Nanobody design review: phosphoribosylglycineamide synthetase

The starting design is a nanobody modelled against a strand and the neighboring helices of phosphoribosylglycineamide synthetase from Pseudomonadota. All structures and effects on binding here are computed rather than measured.

Target sequence: MKVLVIGNGGREHALAWKAAQSPLVETVFVAPGNAGTALEPALQNVAISVTDIPALLDFAQNEKDRSDHRRPGSAAGERRG

Starting nanobody: EVQLVESGGGLVQPGGSLRLSCAASGYTDGIAIMGWYRQAPGKGREFVAAINRDGITSYADSVKGRFTISRDNSKNTVYLQMNSLRAEDTAVYYCAALLAFQLPELYWGQGTQVTVSS

Predicted complex (target, then binder):
Amino acid sequence: MKVLVIGNGGREHALAWKAAQSPLVETVFVAPGNAGTALEPALQNVAISVTDIPALLDFAQNEKDRSDHRRPGSAAGERRG
Amino acid sequence: EVQLVESGGGLVQPGGSLRLSCAASGYTDGIAIMGWYRQAPGKGREFVAAINRDGITSYADSVKGRFTISRDNSKNTVYLQMNSLRAEDTAVYYCAALLAFQLPELYWGQGTQVTVSS
């Protein structure tokens, strides 16, 4: 499963890191994250501020659409998240 | 699972006011953002307003100065105060929620109709 963590602090870093330890978790996005989360190979920073509410909402909708269209068996997909 | 229930829609004259409510139930501990989208007949769903846990708000340009979003943290309920309503505000209004720690997707309510007509 994919996980989205919203935040840029140490608490969000710890939550994201702990989520990434689960064998059930495929991808952990951190929006926006910080320099520490950027250095974690298991985490993926997304350049969206915690105050950019429309962008966060759009990101979530786009990832849902991508997941629905990108399930196993998808043809050559165009991607831009 | 999170469920969202909207209320407060109805028929109002131009220049009038309505207050929409959205109550979240179920797994609400992780809601980071709650807000409103709307969909007029034949159009796509468009962003209206949203508020995060810190009280930071965002509004579509078309509603700035007329609509106010607020949140009751203890009940996970958001309100949309809609003033100076116009015919173009006629739409089904949907409550939406984004959780801070889960799948990157929105939860949606069933919608409430707002009709602005003379």

Numbering runs sequentially along each chain, not by an antibody scheme. The binder's CDR3 lies along the target's first strand, where binder Ala100 and Gln102 form backbone hydrogen bonds with target Ile6 and Leu4. Binder Ile33 in CDR1, several CDR2 residues, and framework Tyr37 and Phe47 cover the target helix running from Ile53 to Lys64. Each step makes replacements in the reference, meaning the best design so far, and is compared with it.

Step 1. According to the structural model, P104W/E105W decreases binding. In the reference, binder Pro104 rests against target Lys2, Leu4 and Glu63, and binder Glu105 forms a salt bridge with target Lys64. The variant cannot be placed reliably. Added bulk and the lost charge pair are both possible causes.

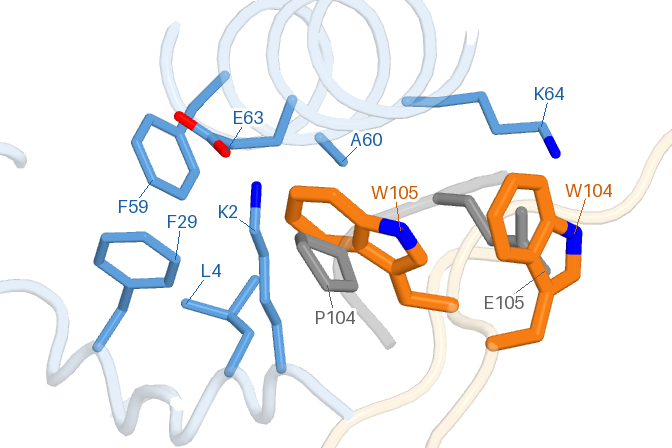
P104W/E105W overlaid on the earlier pose near target Lys2, Leu4, Glu63 and Lys64, with old side chains gray, new ones orange and target residues blue. Each close-up shows one of several predicted models, with close polar atoms joined by dashes; only those that persist from model to model count as bonds in the text.

Step 2. The I33F variant is predicted to bind less tightly than the reference. Binder Ile33 sits among target Ile53, Leu56 and Leu57, and phenylalanine yields no dependable pose. It is hydrophobic too, so the size and rigidity of its ring are the likelier problem.

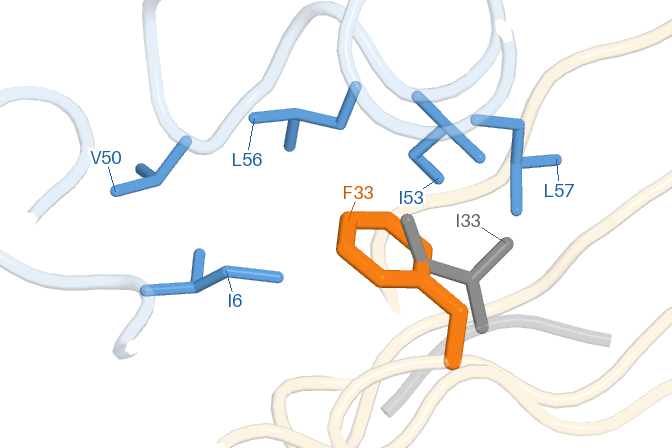
I33F beside target Ile53, Leu56 and Leu57.

Step 3. N52T/E105F leaves the modelled hold on the target looser. The replacements alter binder Asn52, which touches target Ile53, and remove the charge facing target Lys64. The resulting placement is uncertain, and neither replacement can be singled out.

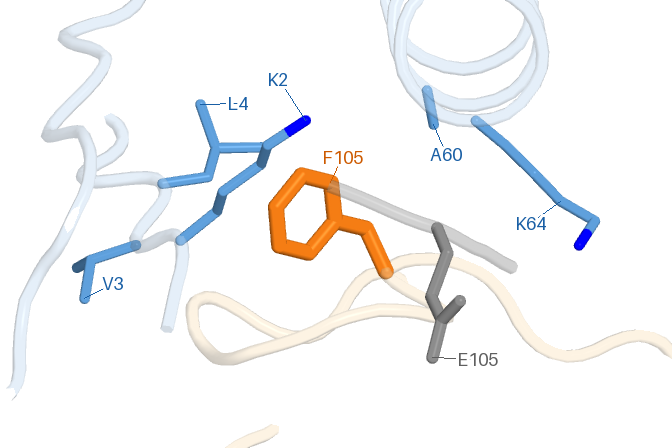
E105F with target Lys2, Leu4, Ala60 and Lys64.

Step 4. For I33V/A100W, the predicted effect is about neutral. Binder Trp100 keeps the backbone bond to target Ile6 and reaches target Val5, Arg11 and Leu15. The shorter binder Val33 loses target Leu56, and binder Leu98 loses target Ala60. Gains and losses may cancel, and the reference stays.

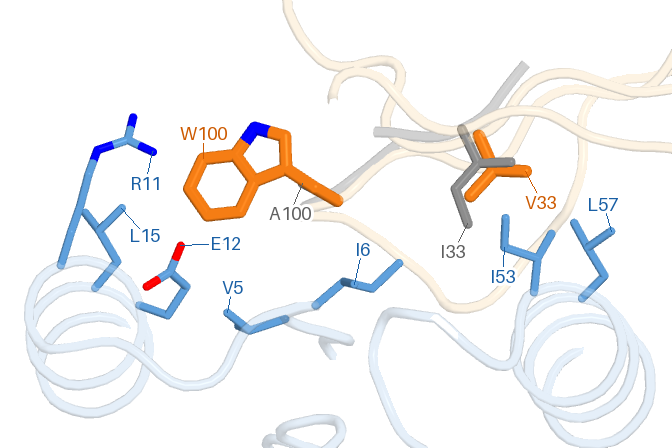
I33V/A100W among target Val5, Arg11, Leu15, Ile53 and Leu57.

Step 5. With I33L/P104E in the binder, predicted affinity falls sharply, and the model finds no settled pose. Leucine is a mild change at binder position 33. Glutamate at 104 would bring a negative charge near target Leu4 and Glu63, making it the more plausible cause, though it is not tested alone.

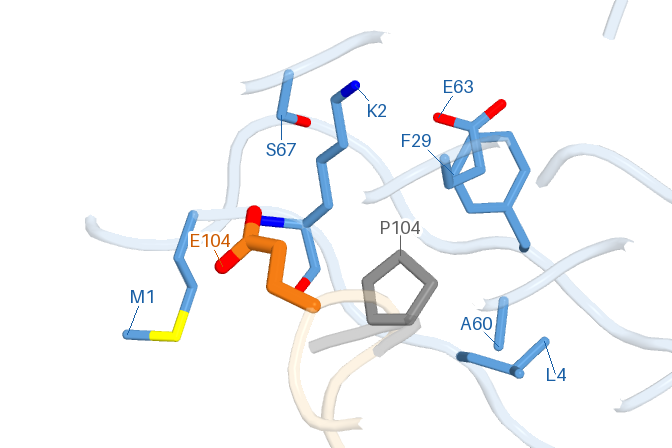
P104E overlaid on the earlier pose near target Lys2, Leu4 and Glu63.

Step 6. According to the model, A50W greatly decreases binding. Binder Ala50 only grazes target Ile53 and Leu57, which might suggest space to fill. With tryptophan, however, the complex is no longer placed with confidence, so the gap is probably too small for an indole ring.

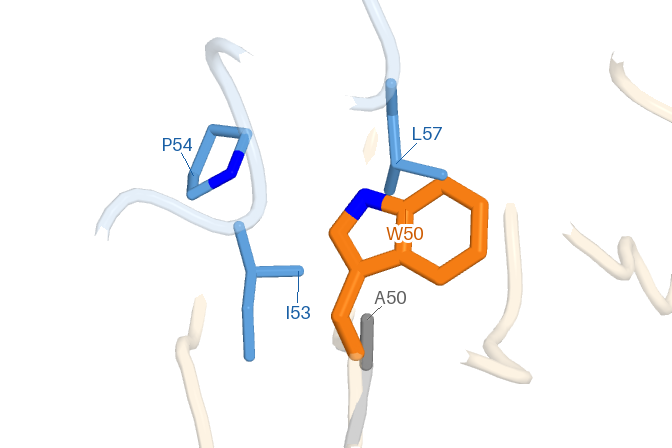
A50W overlaid on the earlier pose near target Ile53, Pro54 and Leu57.

Step 7. The L106Y variant is expected to bind less tightly than the reference. Binder Leu106 lies against Leu57 and Gln61 on the target helix. Tyrosine gives no trustworthy pose, perhaps because a longer, flat side chain with a polar tip fits this surface poorly.

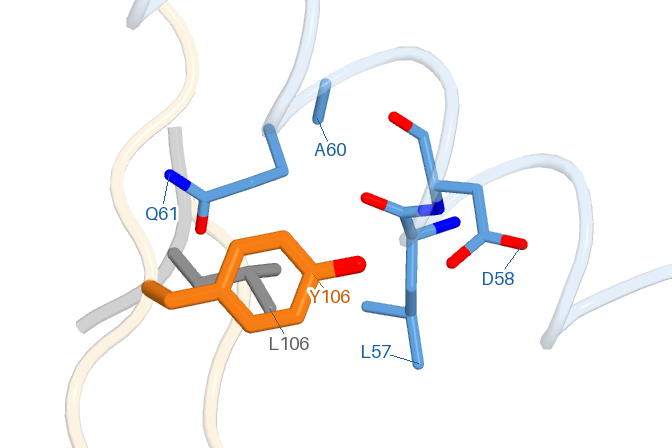
L106Y beside target Leu57, Ala60 and Gln61.

Step 8. P104V/E105Q leaves the predicted hold tighter, and this variant becomes the reference. Unlike proline, valine has a backbone NH to donate, and binder Val104 gains a backbone hydrogen bond with target Lys2, extending the strand pairing. It keeps proline's contacts and adds target Phe59 and Ala60. Binder Gln105 still touches target Lys64, without the salt bridge. Elsewhere, binder Tyr37 settles against target Gln61 while binder Leu98 loses target Ala60. The contacts point toward valine, but the replacements are not separated.

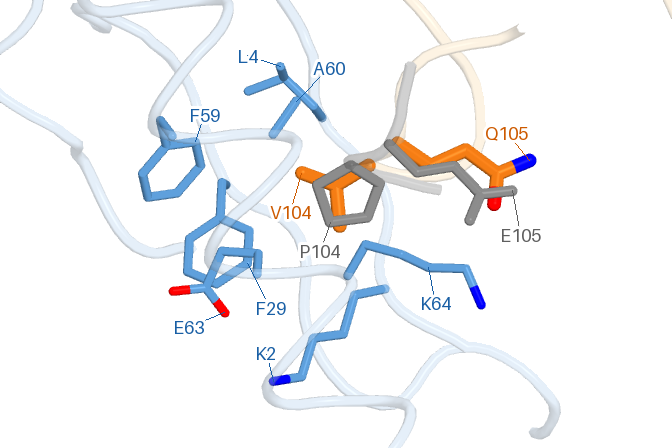
P104V/E105Q with target Lys2, Leu4, Phe59, Ala60, Glu63 and Lys64.

Step 9. L99Y/Q105L is computed to be strongly unfavorable. Binder Leu99 has only glancing contact with target Leu4 and Ile6, while binder Gln105 meets target Lys64. No reliable pose emerges. Tyrosine could disturb the loop, or leucine could be a poor neighbor for the charged lysine.

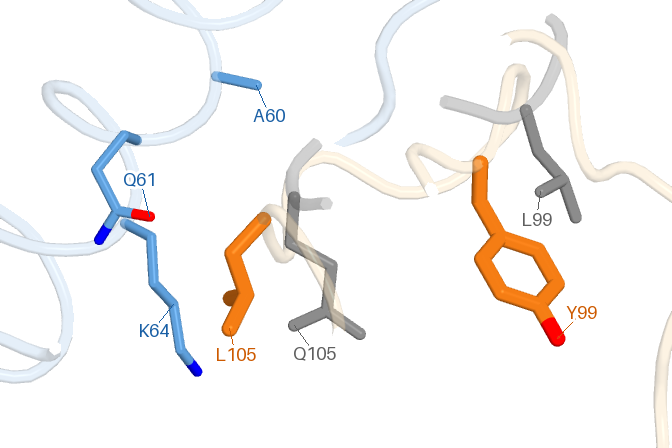
L99Y/Q105L with target Ala60, Gln61 and Lys64.

Step 10. When L99A/V104Y goes into the binder, modelled affinity drops steeply and the placement becomes uncertain. Tyrosine may crowd the space that binder Val104 fills between target Leu4 and Phe59. Binder Leu99 might also support the loop's shape despite its marginal contact with the target.

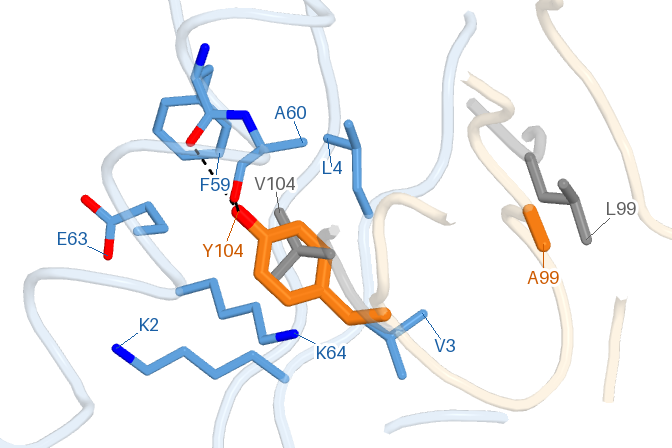
L99A/V104Y with target Lys2, Leu4, Phe59 and Glu63.

Step 11. In the structural model, F101W/V104F decreases binding. It enlarges both binder Phe101, which lies against target Val5 and Leu15, and binder Val104, and the pose is unresolved. Every aromatic tried at 104 has now fared worse, suggesting limited room, although each comes with another replacement.

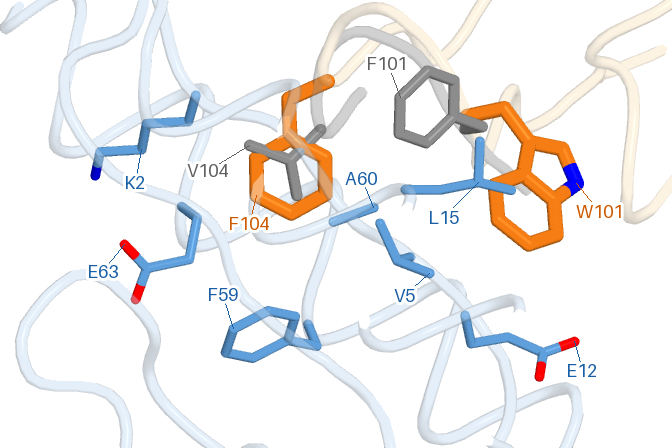
F101W/V104F with target Val5, Leu15, Phe59 and Glu63.

Step 12. The I56P/S58G variant is predicted to bind less tightly than the reference. Binder Ile56 touches target Thr51, and binder Ser58 touches target Ile53 and Pro54. The variant has no clear placement. Proline restricts the backbone and glycine frees it, so either could reshape CDR2 as well as removing contact surface.

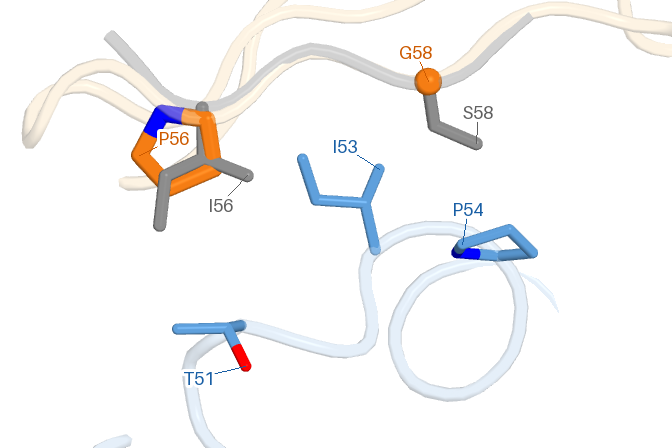
I56P/S58G overlaid on the earlier pose near target Thr51, Ile53 and Pro54.

Step 13. A50I/I56F leaves the computed hold much looser, without a credible pose. Both replacements add bulk to CDR2, near target Thr51, Ile53 and Leu57. Crowding at binder position 50 would agree with step 6, but phenylalanine at 56 may contribute.

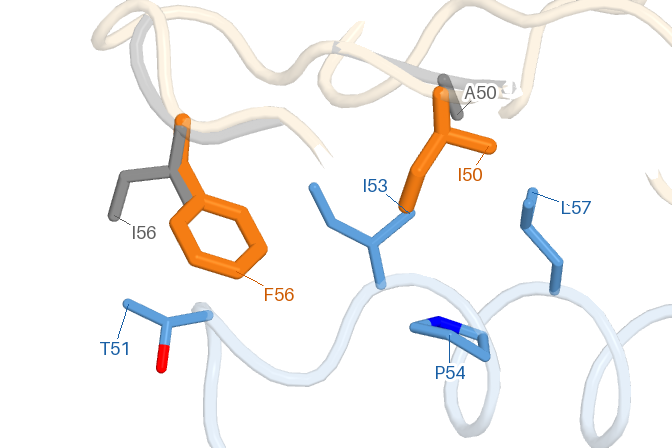
A50I/I56F overlaid on the earlier pose near target Thr51, Ile53 and Leu57.

Step 14. I33L/A100S has essentially no predicted effect, so the reference stays. Binder Leu33 keeps target Ile53, Leu56 and Leu57 as partners. Binder Ser100 touches target Ile6 and hydrogen-bonds to its backbone in place of the earlier backbone pairing, while binder Leu98 loses target Leu57. Leucine's tolerance here strengthens the suspicion that P104E caused the loss in step 5.

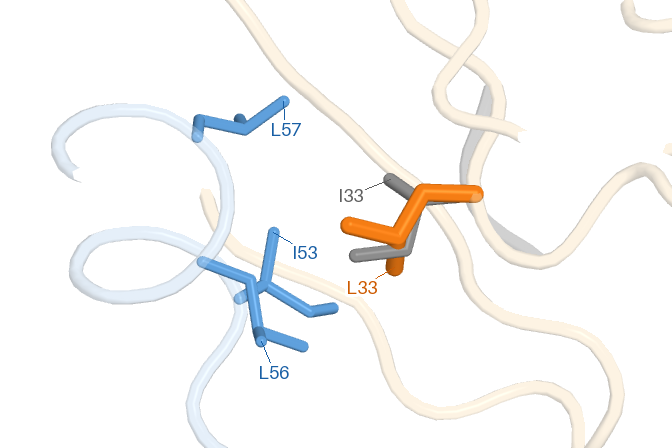
I33L beside target Ile53, Leu56 and Leu57.

Step 15. With Q102A in the binder, predicted affinity rises greatly, and this variant becomes the reference. Alanine retains the backbone bond to target Leu4, the only contact glutamine made. Binder Phe101 regains target Val3, and binder Ile56 regains target Ile53. A shorter side chain may let the loop seat better, though these modest changes do not fully explain so large a gain.

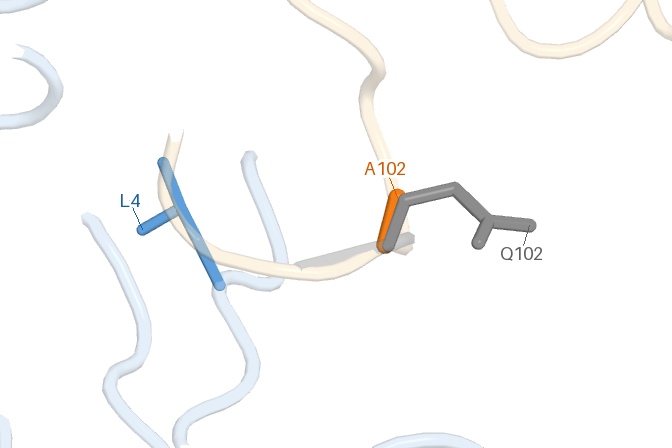
Q102A beside target Leu4.

Step 16. According to the model, L103G decreases binding. Binder Leu103 rests on target Met1, whereas glycine only skims target Met1, Lys2 and Val3. The likely costs are lost hydrophobic contact and a more flexible backbone within the paired strand.

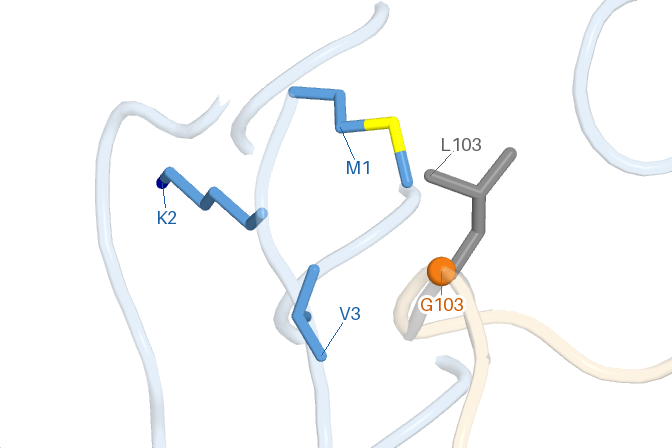
L103G beside target Met1, Lys2 and Val3.

Step 17. The A102F/L103Q variant is expected to bind far less tightly than the reference. Binder Phe102 loses the backbone bond to target Leu4. Binder Gln103 gives up target Met1 for a hydrogen bond to the backbone of target Lys2. Binder Ala100, Phe101 and Ile56 also lose target Ile6, Val3 and Thr51, respectively. The strand pairing appears to come apart, plausibly from bulk at 102, although losing leucine also hurt in step 16.

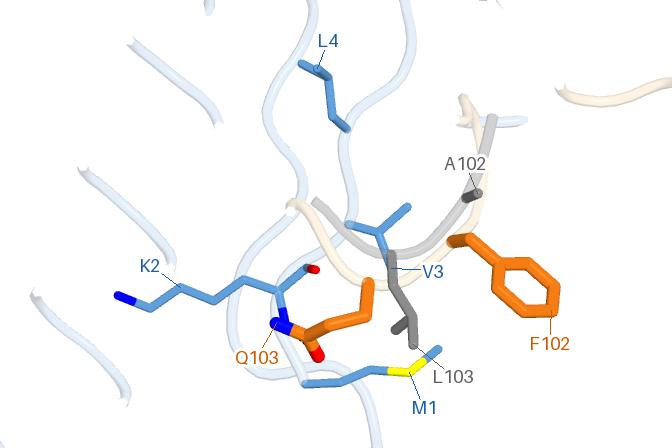
A102F/L103Q along target Met1, Lys2, Val3 and Leu4.

Step 18. I51Y/A102G leaves the predicted hold tighter, and this variant becomes the reference. Binder Gly102 preserves the backbone bond to target Leu4, and binder Tyr51, like isoleucine before it, only brushes target Ile53. Binder Tyr37 gains contact with target Leu57. Glycine fits the trend toward small residues at 102, but the contacts do not reveal which replacement helps.

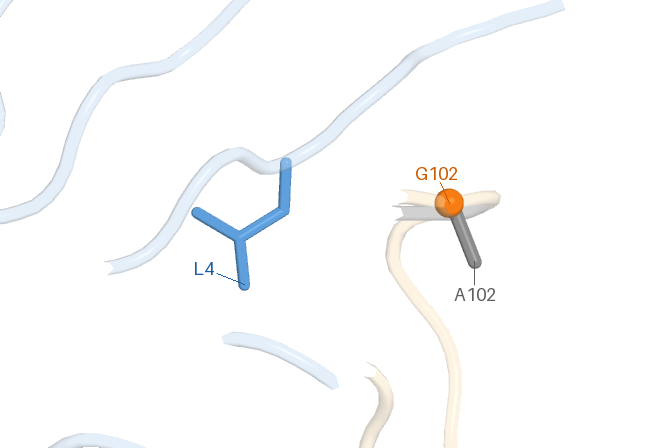
A102G beside target Leu4.

The best design overall is that of step 18, carrying I51Y/Q102G/P104V/E105Q relative to the start. It is predicted to bind far better than the starting nanobody, with a confidently modelled interface in which binder Gln105 also hydrogen-bonds to target Lys64.

Final nanobody: EVQLVESGGGLVQPGGSLRLSCAASGYTDGIAIMGWYRQAPGKGREFVAAYNRDGITSYADSVKGRFTISRDNSKNTVYLQMNSLRAEDTAVYYCAALLAFGLVQLYWGQGTQVTVSS

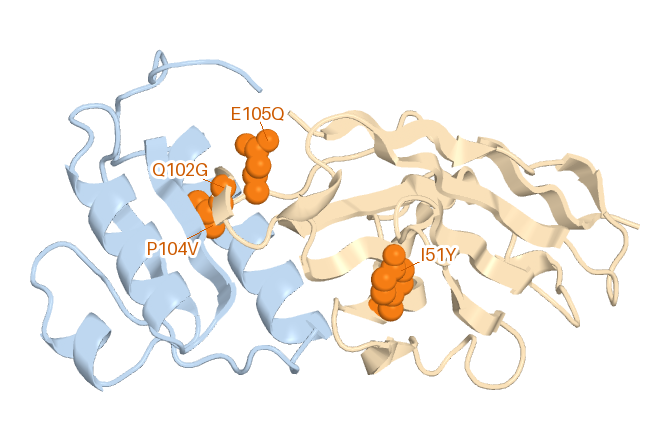
The whole final complex, with the target pale blue, the binder pale orange and the side chains that differ from the start as orange spheres.

The predictions favor a CDR3 that pairs with the target's first strand, with binder positions 100, 102 and 104 bonding to the backbone of target Ile6, Leu4 and Lys2. Position 102 does best with alanine or glycine, and 104 with valine, compact and able to donate a backbone hydrogen bond. Position 100 appears tolerant of size. Binder Phe101 and Leu103 supply hydrophobic cover for target Val3, Val5, Leu15, Ala19 and Met1. Opposite target Lys64, polar glutamine serves at binder 105 without a salt bridge.

Against the hydrophobic helix face of target Ile53, Leu56 and Leu57, the predictions favor an aliphatic residue at binder 33, alanine at 50 and leucine at 106. Binder Tyr37, Phe47, Asn52, Ile56, Ser58 and Leu98 complete that contact in the best design. The models argue against aromatics at binder 33, 50 and 106, and against glycine at 103. On the weaker evidence of paired replacements, they also discourage bulk at 102, aromatics or glutamate at 104, hydrophobic residues at 105, changes to Leu99, and the proline and glycine combination at 56 and 58.